The target is the gliding motility lipoprotein GldD from Cryomorphaceae.

Target sequence: MKHLSNYKTPFVFLCILFLYACGRETPVPKPVGYFRIDLPTPKYQHKSPDCPFEFDISEYSQLELIVDTAHPCWFNIAYPMINAKMYFTYKDVDGDLREFIEEAHGLAFEHQIKANKISTRKIENDSSKVYGLVYNLGGNVASPYQFYLTDSTNHFLRGSFYFNARPNPDSSKPALDYVRNDINRFIDSFVWK

Starting minibinder sequence: SPARRQRKIEFAQDQIDFFRRALEEDDELDEDDDDNPYRLSPGRRKLFNEDIDWYERFIARHQ

A model of the two together, with the target as the first chain:
């Protein structure tokens, strides 16, 4: 029972064979990132859920309403074509919105301290009472687009865009440009109810 | 003020609930469907859990 050398010799050969097998890549018919993404001409559809807002989304996206009494009017916009999702949280705010926006901005910005670059764009539409900020997060970040919208009195909506997995670099820029246009359309069409 | 502190805690809790829901939705996906376009990668799941942890520590600091 002290002759463990014979046991180790076959085990070492097995490990070597696995290493040689790992050096040979076989095509996997399932991977999504190996084909060129051809994105369709943008088309938009109007959505008016039973919530204090309505807006336009891409016809190539899907509105996912979240049924949860603790979080009314939370939703997602799913992008199966580019393997991504935009997540939205909603809050009914009571009278102190300016202070809440400052707290939300400070909290979000502090959390994003590791982003390489942050550029912002202010949203200010006095006629529709749609106000907010769009964050464009540069570098190797998981959420390249974040934003919030408010009416300055009662409503706060925050959106965050994520790829579900790190995309191929050649695919990410066309997808990001496509999503940027969709976000602009969402904001430009946004109406409080 | 106490009201302002409570509002910060409430906002952080909403962020935790958001990320937990996103992870729960991913957990409910069919384990054998590797091609599901809604599935989160392990790296994305790790990032969401790090965000939850950050907000949990934020709440602990403000209680």
């Amino acid at each position: 029972m002290k002759h463990l050398s014979n046991y180790k010799t076959p085990f070492v050969f097995l490990c070597i064979l696995f290493l040689y097998a790992c050096g040979r890549e076989t095509p996997v018919p399932k991977p999504v990132g190996y084909f060129r993404i051809d994105l369709p001409t943008p088309k938009y559809q109007h959505k008016s859920p039973d919530c204090p807002f309505e807006f336009d989304i891409s016809e190539y996206s899907q509105l996912e309403l979240i049924v949860d009494t603790a979080h009314p009017c939370w939703f997602n916009i799913a992008y199966p074509m580019i393997n991504a999702k935009m997540y939205f949280t909603y809050k009914d705010v009571d009278g102190d919105l300016r202070e809440f926006i400052e707290e939300a901005h400070g909290l979000a910005f502090e959390h994003q301290i590791k982003a390489n670059k942050i550029s912002t764009r202010k949203i200010e539409n006095d006629s529709s009472k749609v106000y907010g900020l769009v964050y464009n997060l540069g570098g190797n970040v998981a959420s390249p687009y974040q934003f919030y919208l408010t009416d300055s009195t009662n409503h706060f909506l925050r959106g965050s865009f994520y790829f579900n997995a790190r995309p191929n670099p050649d695919s990410s820029k066309p997808a990001l440009d496509y999503v940027r246009n969709d976000i602009n359309r969402f904001i430009d069409s946004f109406v409080w109810k | 003020s106490p009201a302002r502190r409570q509002r910060k805690i409430e906002f952080a809790q909403d962020q935790i609930d958001f990320f937990r829901r996103a992870l729960e939705e991913d957990d409910e996906l069919d384990e054998d469907d590797d091609d599901n376009p809604y599935r989160l990668s392990p790296g994305r799941r790790k990032l969401f859990n790090e965000d939850i942890d950050w907000y949990e520590r934020f709440i602990a600091r403000h209680q």

All structures and effects on binding described here are computed predictions, not measurements.

## Round 1: F11A

The substitution F11A is predicted to diminish binding. In the binder's first helix, F11 packs against F100, A104 and L107 on a target helix. With alanine there, the complex can no longer be modelled with confidence, probably because a methyl group leaves this hydrophobic patch uncovered. The starting design remains the running best.

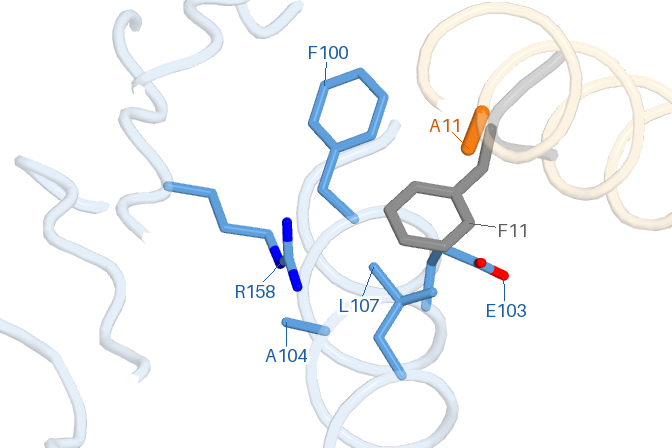
F11A beside target F100, A104 and L107, with the old side chain in gray, the new one in orange and target residues in blue. The close-ups each come from a single predicted structure, whose polar contacts are dashed; some don't hold up in repeat predictions, and the text doesn't count them.

## Round 2: R44K

R44K is predicted to destabilize the complex. From the binder's second helix, R44 lies against target A142 and N164 and hydrogen bonds to the backbone of F163. The lysine variant has no reliable binding pose. Positive charge alone seems insufficient, and arginine's reach and flat, hydrogen-bonding guanidinium group may be what matter. R44 stays.

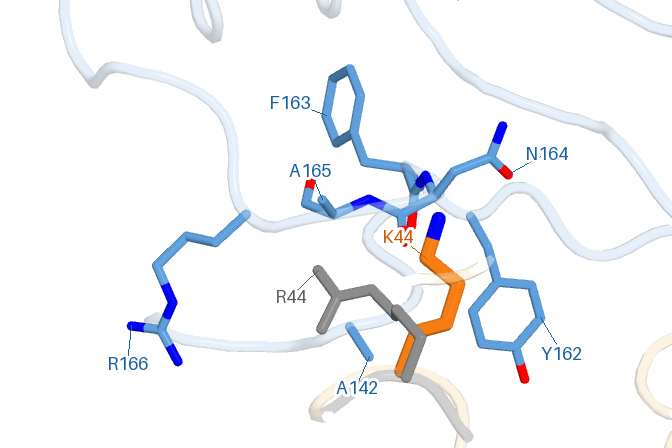
R44K, laid onto the earlier design's pose, near target A142, F163 and N164.

## Round 3: D35A

The D35A variant is expected to be a weaker binder. D35, in the binder's connecting loop, only grazes target K30, yet replacing it leaves the binder's placement uncertain. So faint a contact does not explain the result, though aspartate may help shape the loop. D35 is retained.

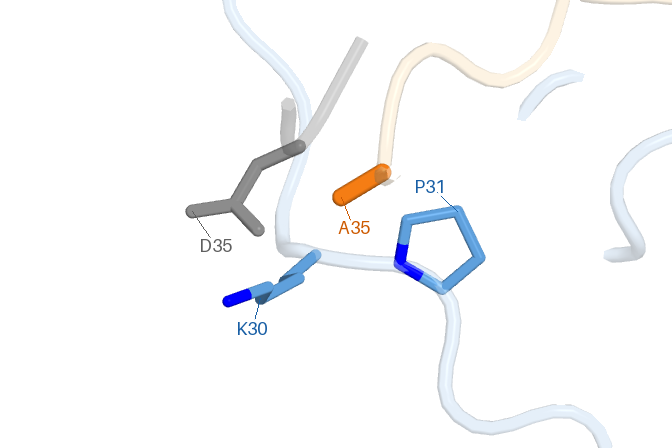
D35A near target K30 and P31.

## Round 4: K8L/Q15E

Together, K8L/Q15E are predicted to boost binding. Both lie in the binder's first helix. L8 gives up the salt bridge that K8 made with target E103 but still packs against that residue. Where Q15 scarcely reached target R158, E15 forms a salt bridge with it and a hydrogen bond to target Q112. Elsewhere, binder Y55 gains a hydrogen bond to target Q112, and binder D17 loses its packing on target W74.

The new charge pair is a plausible benefit, but the two substitutions cannot be credited separately. The double variant becomes the running best.

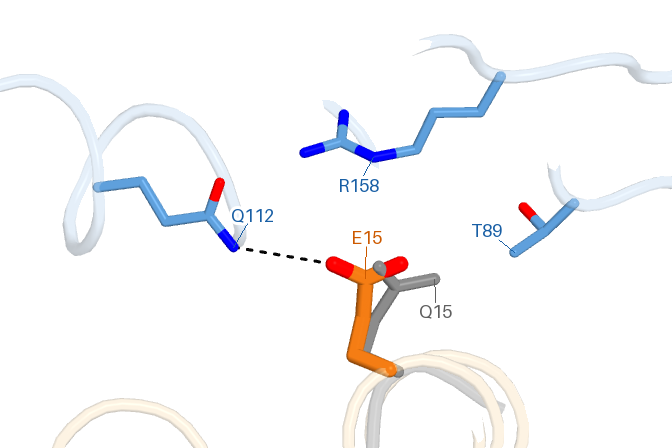
Q15E with target T89, Q112 and R158.

## Round 5: F19V

F19V is predicted to be harmful. In the first helix, F19 lightly touches target Q112 and Y162, whereas the shorter valine makes no consistent target contact. Binder Y55 also loses its hydrogen bond to target Q112. The ring may therefore support neighboring side chains as well as touching the target, and it is kept.

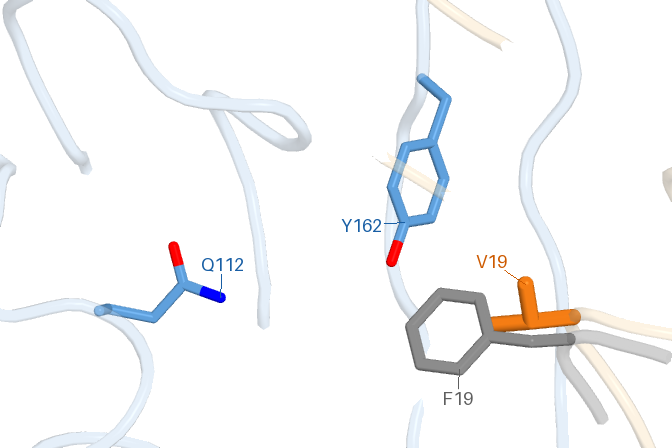
F19V near target Q112 and Y162.

## Round 6: L40D

L40D is predicted to destabilize the complex severely. The binder's loop residue L40 packs against target N164, and no dependable pose emerges with aspartate in its place. A short, charged side chain probably loses that packing and is costly to shield from water. The running best keeps L40.

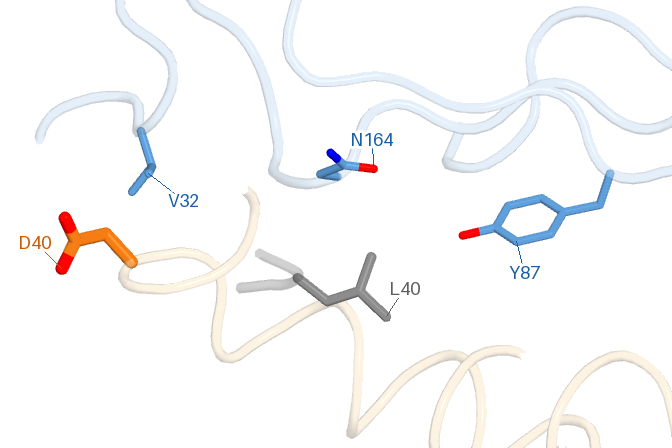
L40D, laid onto the earlier design's pose, with target V32, Y87 and N164.

## Round 7: L47E

With L47E, the design is expected to be a stronger binder. In the running best, this second-helix leucine makes only marginal contact with target A142. Glutamate instead forms a salt bridge with R166 in a target loop. The likely gain comes from exchanging an underused hydrophobic group for a charge with a partner in reach. E47 is carried forward.

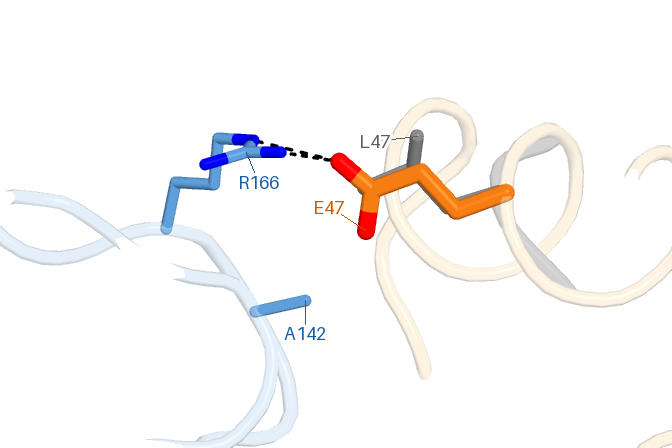
L47E with target A142 and R166.

## Round 8: F11M

F11M is predicted to stabilize the complex. Like the phenylalanine, M11 packs on target F100 and A104, but its third partner is E103 rather than L107. Three other contacts disappear: the packing of binder R4 on target E103, that of binder D14 on target W74, and the hydrogen bond from binder Y55 to target Q112.

Taken with F11A, this suggests that the site needs hydrophobic bulk without needing a ring, and that a flexible chain may fit it more comfortably. M11 joins the running best.

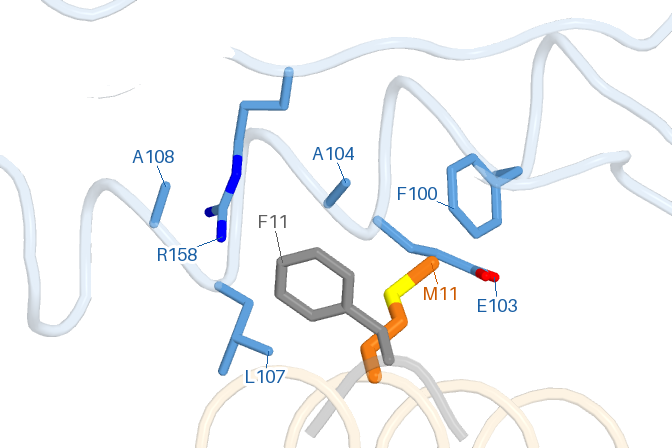
F11M with target F100, E103, A104 and L107.

## Round 9: R44Q

R44Q is predicted to diminish binding sharply. Binder R44 now packs on target A142, Y162 and N164 and still hydrogen bonds to the F163 backbone, although it sits near the like charge of target R166. Glutamine would remove that repulsion, but the variant cannot be placed with confidence. As with lysine, the inference is that arginine's shape and hydrogen bonding are hard to replace, so R44 remains.

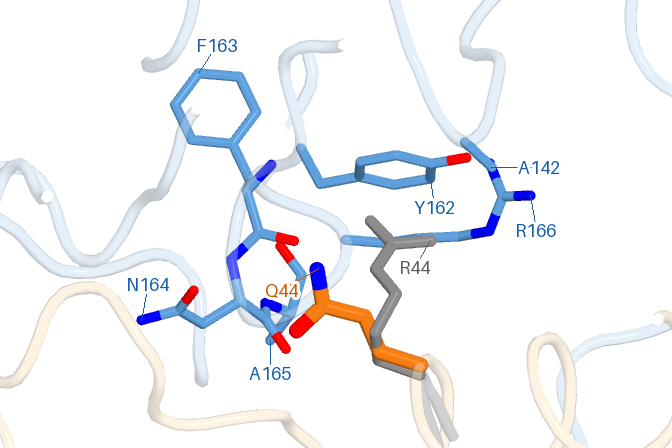
R44Q, laid onto the earlier design's pose, among target A142, Y162, F163, N164 and R166.

## Round 10: E25R

The E25R variant is expected to be a much weaker binder. E25, in the first helix, forms a salt bridge with target K85 and a hydrogen bond to N76, while lying close to the target's negative E64. Arginine might seem a match for E64, but it yields no trustworthy pose. A bulky positive group beside target K85 is a likely cause, and the substitution is dropped.

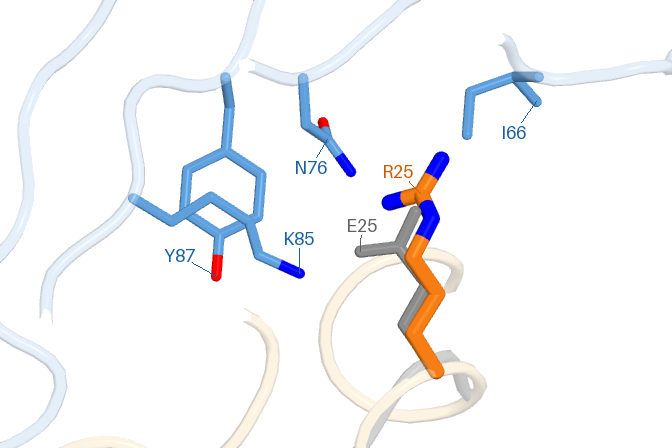
E25R, laid onto the earlier design's pose, near target N76, K85 and Y87.

## Round 11: R4M

R4M is predicted to be very harmful. Near the start of the first helix, R4 forms a salt bridge with target E103. Methionine is long but uncharged, and the resulting complex is too uncertain to interpret in detail. This acidic stretch of the target appears to need a positive partner, and R4 is retained.

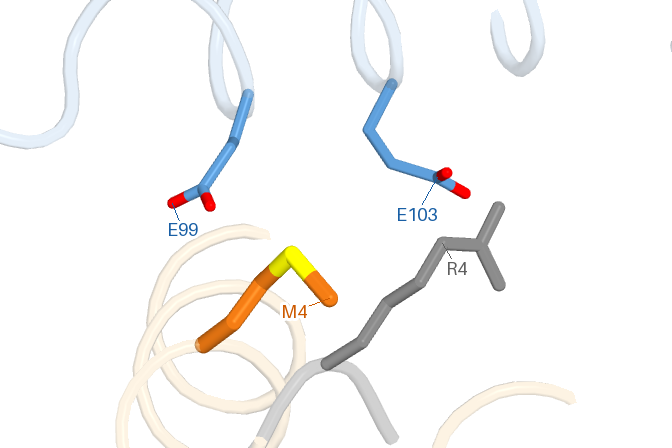
R4M beside target E99 and E103.

## Round 12: D14K

D14K is predicted to destabilize the complex greatly. D14, in the first helix, pairs with K91 on a target strand. Reversing its charge would put two lysines close together, turning attraction into repulsion, which may be why no confident pose is found. The running best is unchanged.

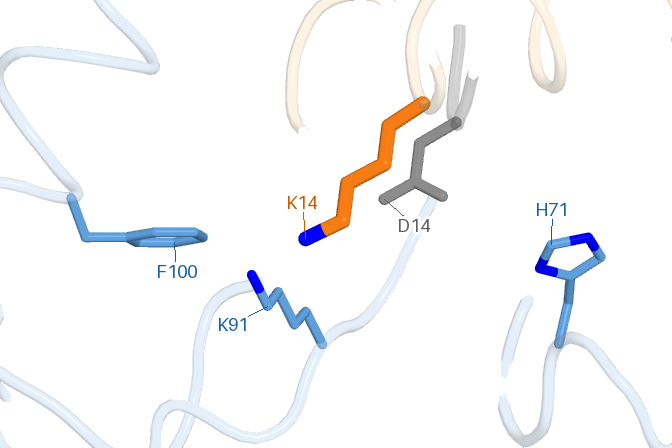
D14K with target H71, K91 and F100.

## Round 13: A12N

A12N is predicted to diminish binding substantially. At this first-helix position, alanine and asparagine both just brush target L107. Binder W54 loses its packing on target E110, while binder D14 regains contact with target W74 and binder E15 and Y55 each hydrogen bond to target Q112. These changes do not readily explain so large a setback, although asparagine generally suits helices less well than alanine. A12 stays.

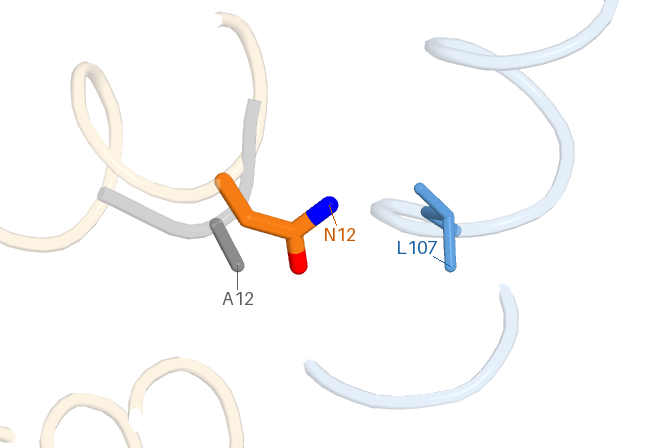
A12N next to target L107.

## Round 14: W54I

W54I is expected to make a far weaker binder. From the second helix, W54 spreads across target L107, E110 and H111, whereas isoleucine contacts only H111. Hydrophobic character is evidently not enough, and the breadth of the indole ring probably matters. Tryptophan is kept.

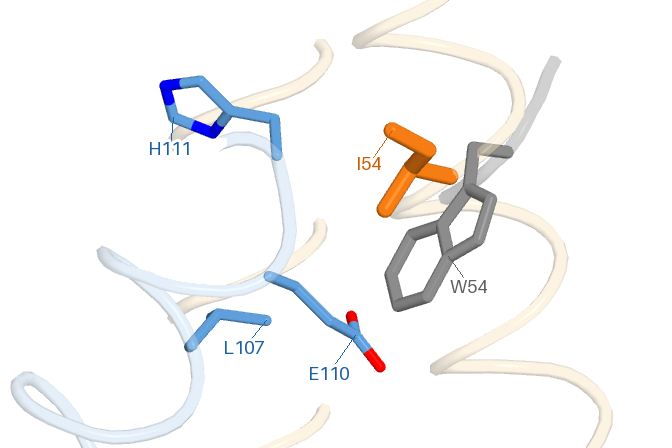
W54I against target L107, E110 and H111.

## Round 15: E15D

E15D is predicted to be harmful. Both acids form a salt bridge from the binder's first helix to target R158, so the contacts alone do not account for the difference. Aspartate is one methylene shorter and less favorable in a helix, which could strain the pairing. E15 remains in the running best.

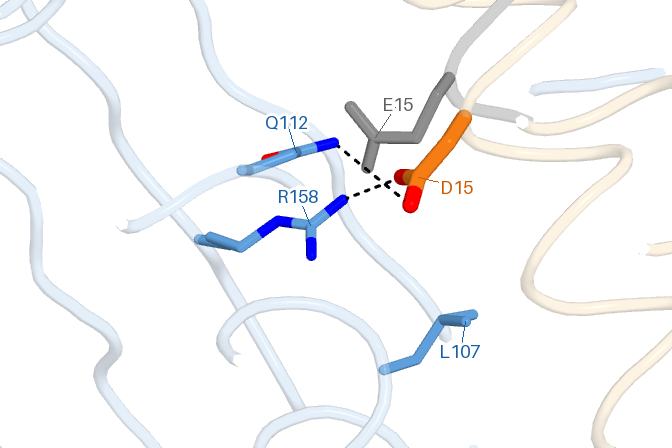
E15D with target L107, Q112 and R158.

## Round 16: E25Q

E25Q is predicted to be harmless, leaving binding about the same. Glutamine loses the salt bridge with target K85 but keeps the hydrogen bond to N76, and it replaces the like-charge encounter with target E64 by another hydrogen bond. These effects may roughly cancel. Read alongside E25R, the result suggests that the site accepts an acid or an amide of this size but not a large cation. With no clear gain, E25 stays.

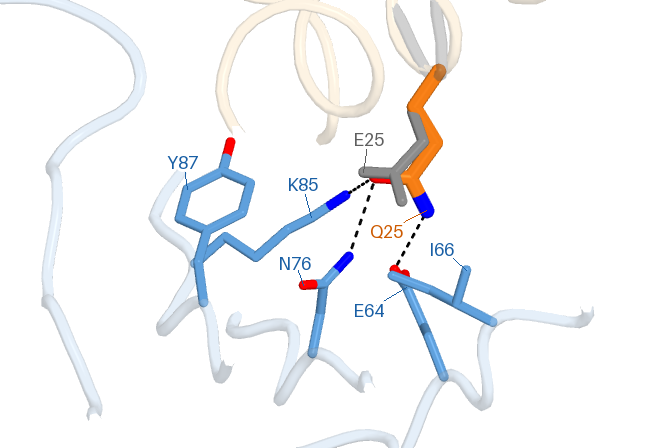
E25Q among target E64, N76 and K85.

## Round 17: W54H

W54H is predicted to destabilize the complex markedly. Of the tryptophan's three target partners, histidine keeps L107 and loses E110 and H111. Binder M11 also stops packing on target A104. Like isoleucine, this smaller ring seems unable to span the surface, and W54 is again retained.

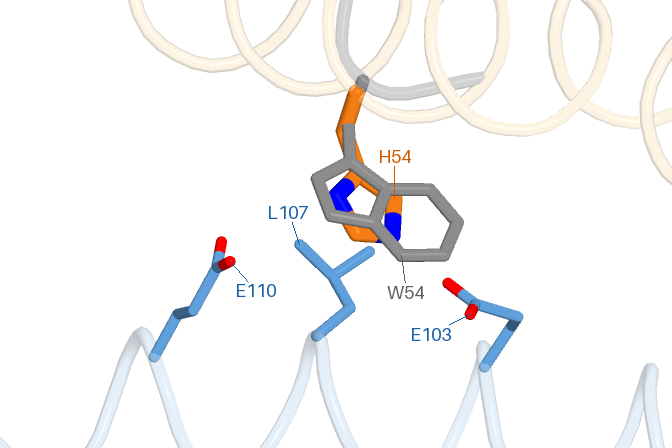
W54H, with the old binder laid onto the new pose, near target E103, L107 and E110.

## Round 18: F18M

F18M is predicted to boost binding. In the first helix, F18 packs on W74, Y87 and T89 of the target's strands and adjoining loop, and methionine keeps the last two contacts. Binder D14 now packs on target W74, binder F19 packs on target Y162, and binder R21 hydrogen bonds to target H71, while binder E25 loses its hydrogen bond to target N76. The slimmer, more flexible side chain may let its neighbors settle closer to the target. This variant becomes the running best.

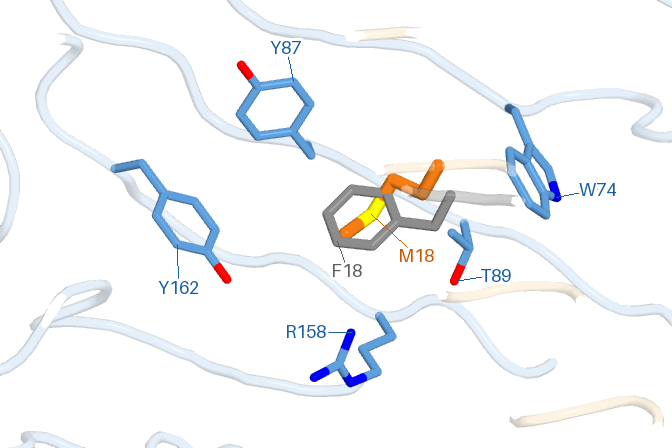
F18M with target W74, Y87, T89 and Y162.

## The final design

The best design overall carries K8L/F11M/Q15E/F18M/L47E. Its interface is modelled with confidence, and it is expected to be a much stronger binder than the starting design.

Final sequence: SPARRQRLIEMAQDEIDMFRRALEEDDELDEDDDDNPYRLSPGRRKEFNEDIDWYERFIARHQ

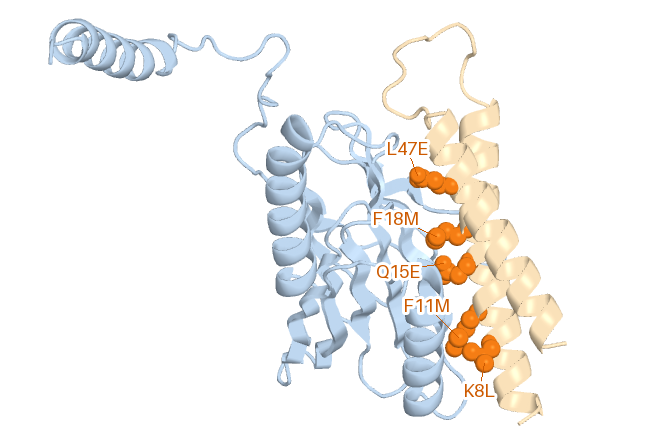
The whole final complex, with the target in pale blue, the binder in pale orange and the side chains that differ from the start as orange spheres.

## What the target wants

The predictions favor substantial hydrophobic side chains, with a shape suited to each site. Methionine is preferred to phenylalanine at binder position 11, against target F100 and A104, and at position 18, against target Y87 and T89. Broad rings are favored at binder W54, across target L107, E110 and H111, and at binder F19, beside target Y162. In the binder's loop, L40 supplies packing against target N164.

Around this packing, they favor matched charges: binder R4 with target E103, binder D14 with target K91, binder E15 with target R158, and binder E47 with target R166. Binder position 44 prefers arginine, which reaches the backbone of target F163, over lysine or glutamine. Position 25 accepts glutamate or glutamine.

The changes to avoid, according to these models, are smaller side chains at binder positions 11, 15, 19 and 54 of the kinds tried here, positive charges at 14 and 25, loss of the charge at 4, and aspartate at 40. Binder A12 and D35 are also best left in place, since substitutions there are predicted to weaken binding even though both hardly touch the target.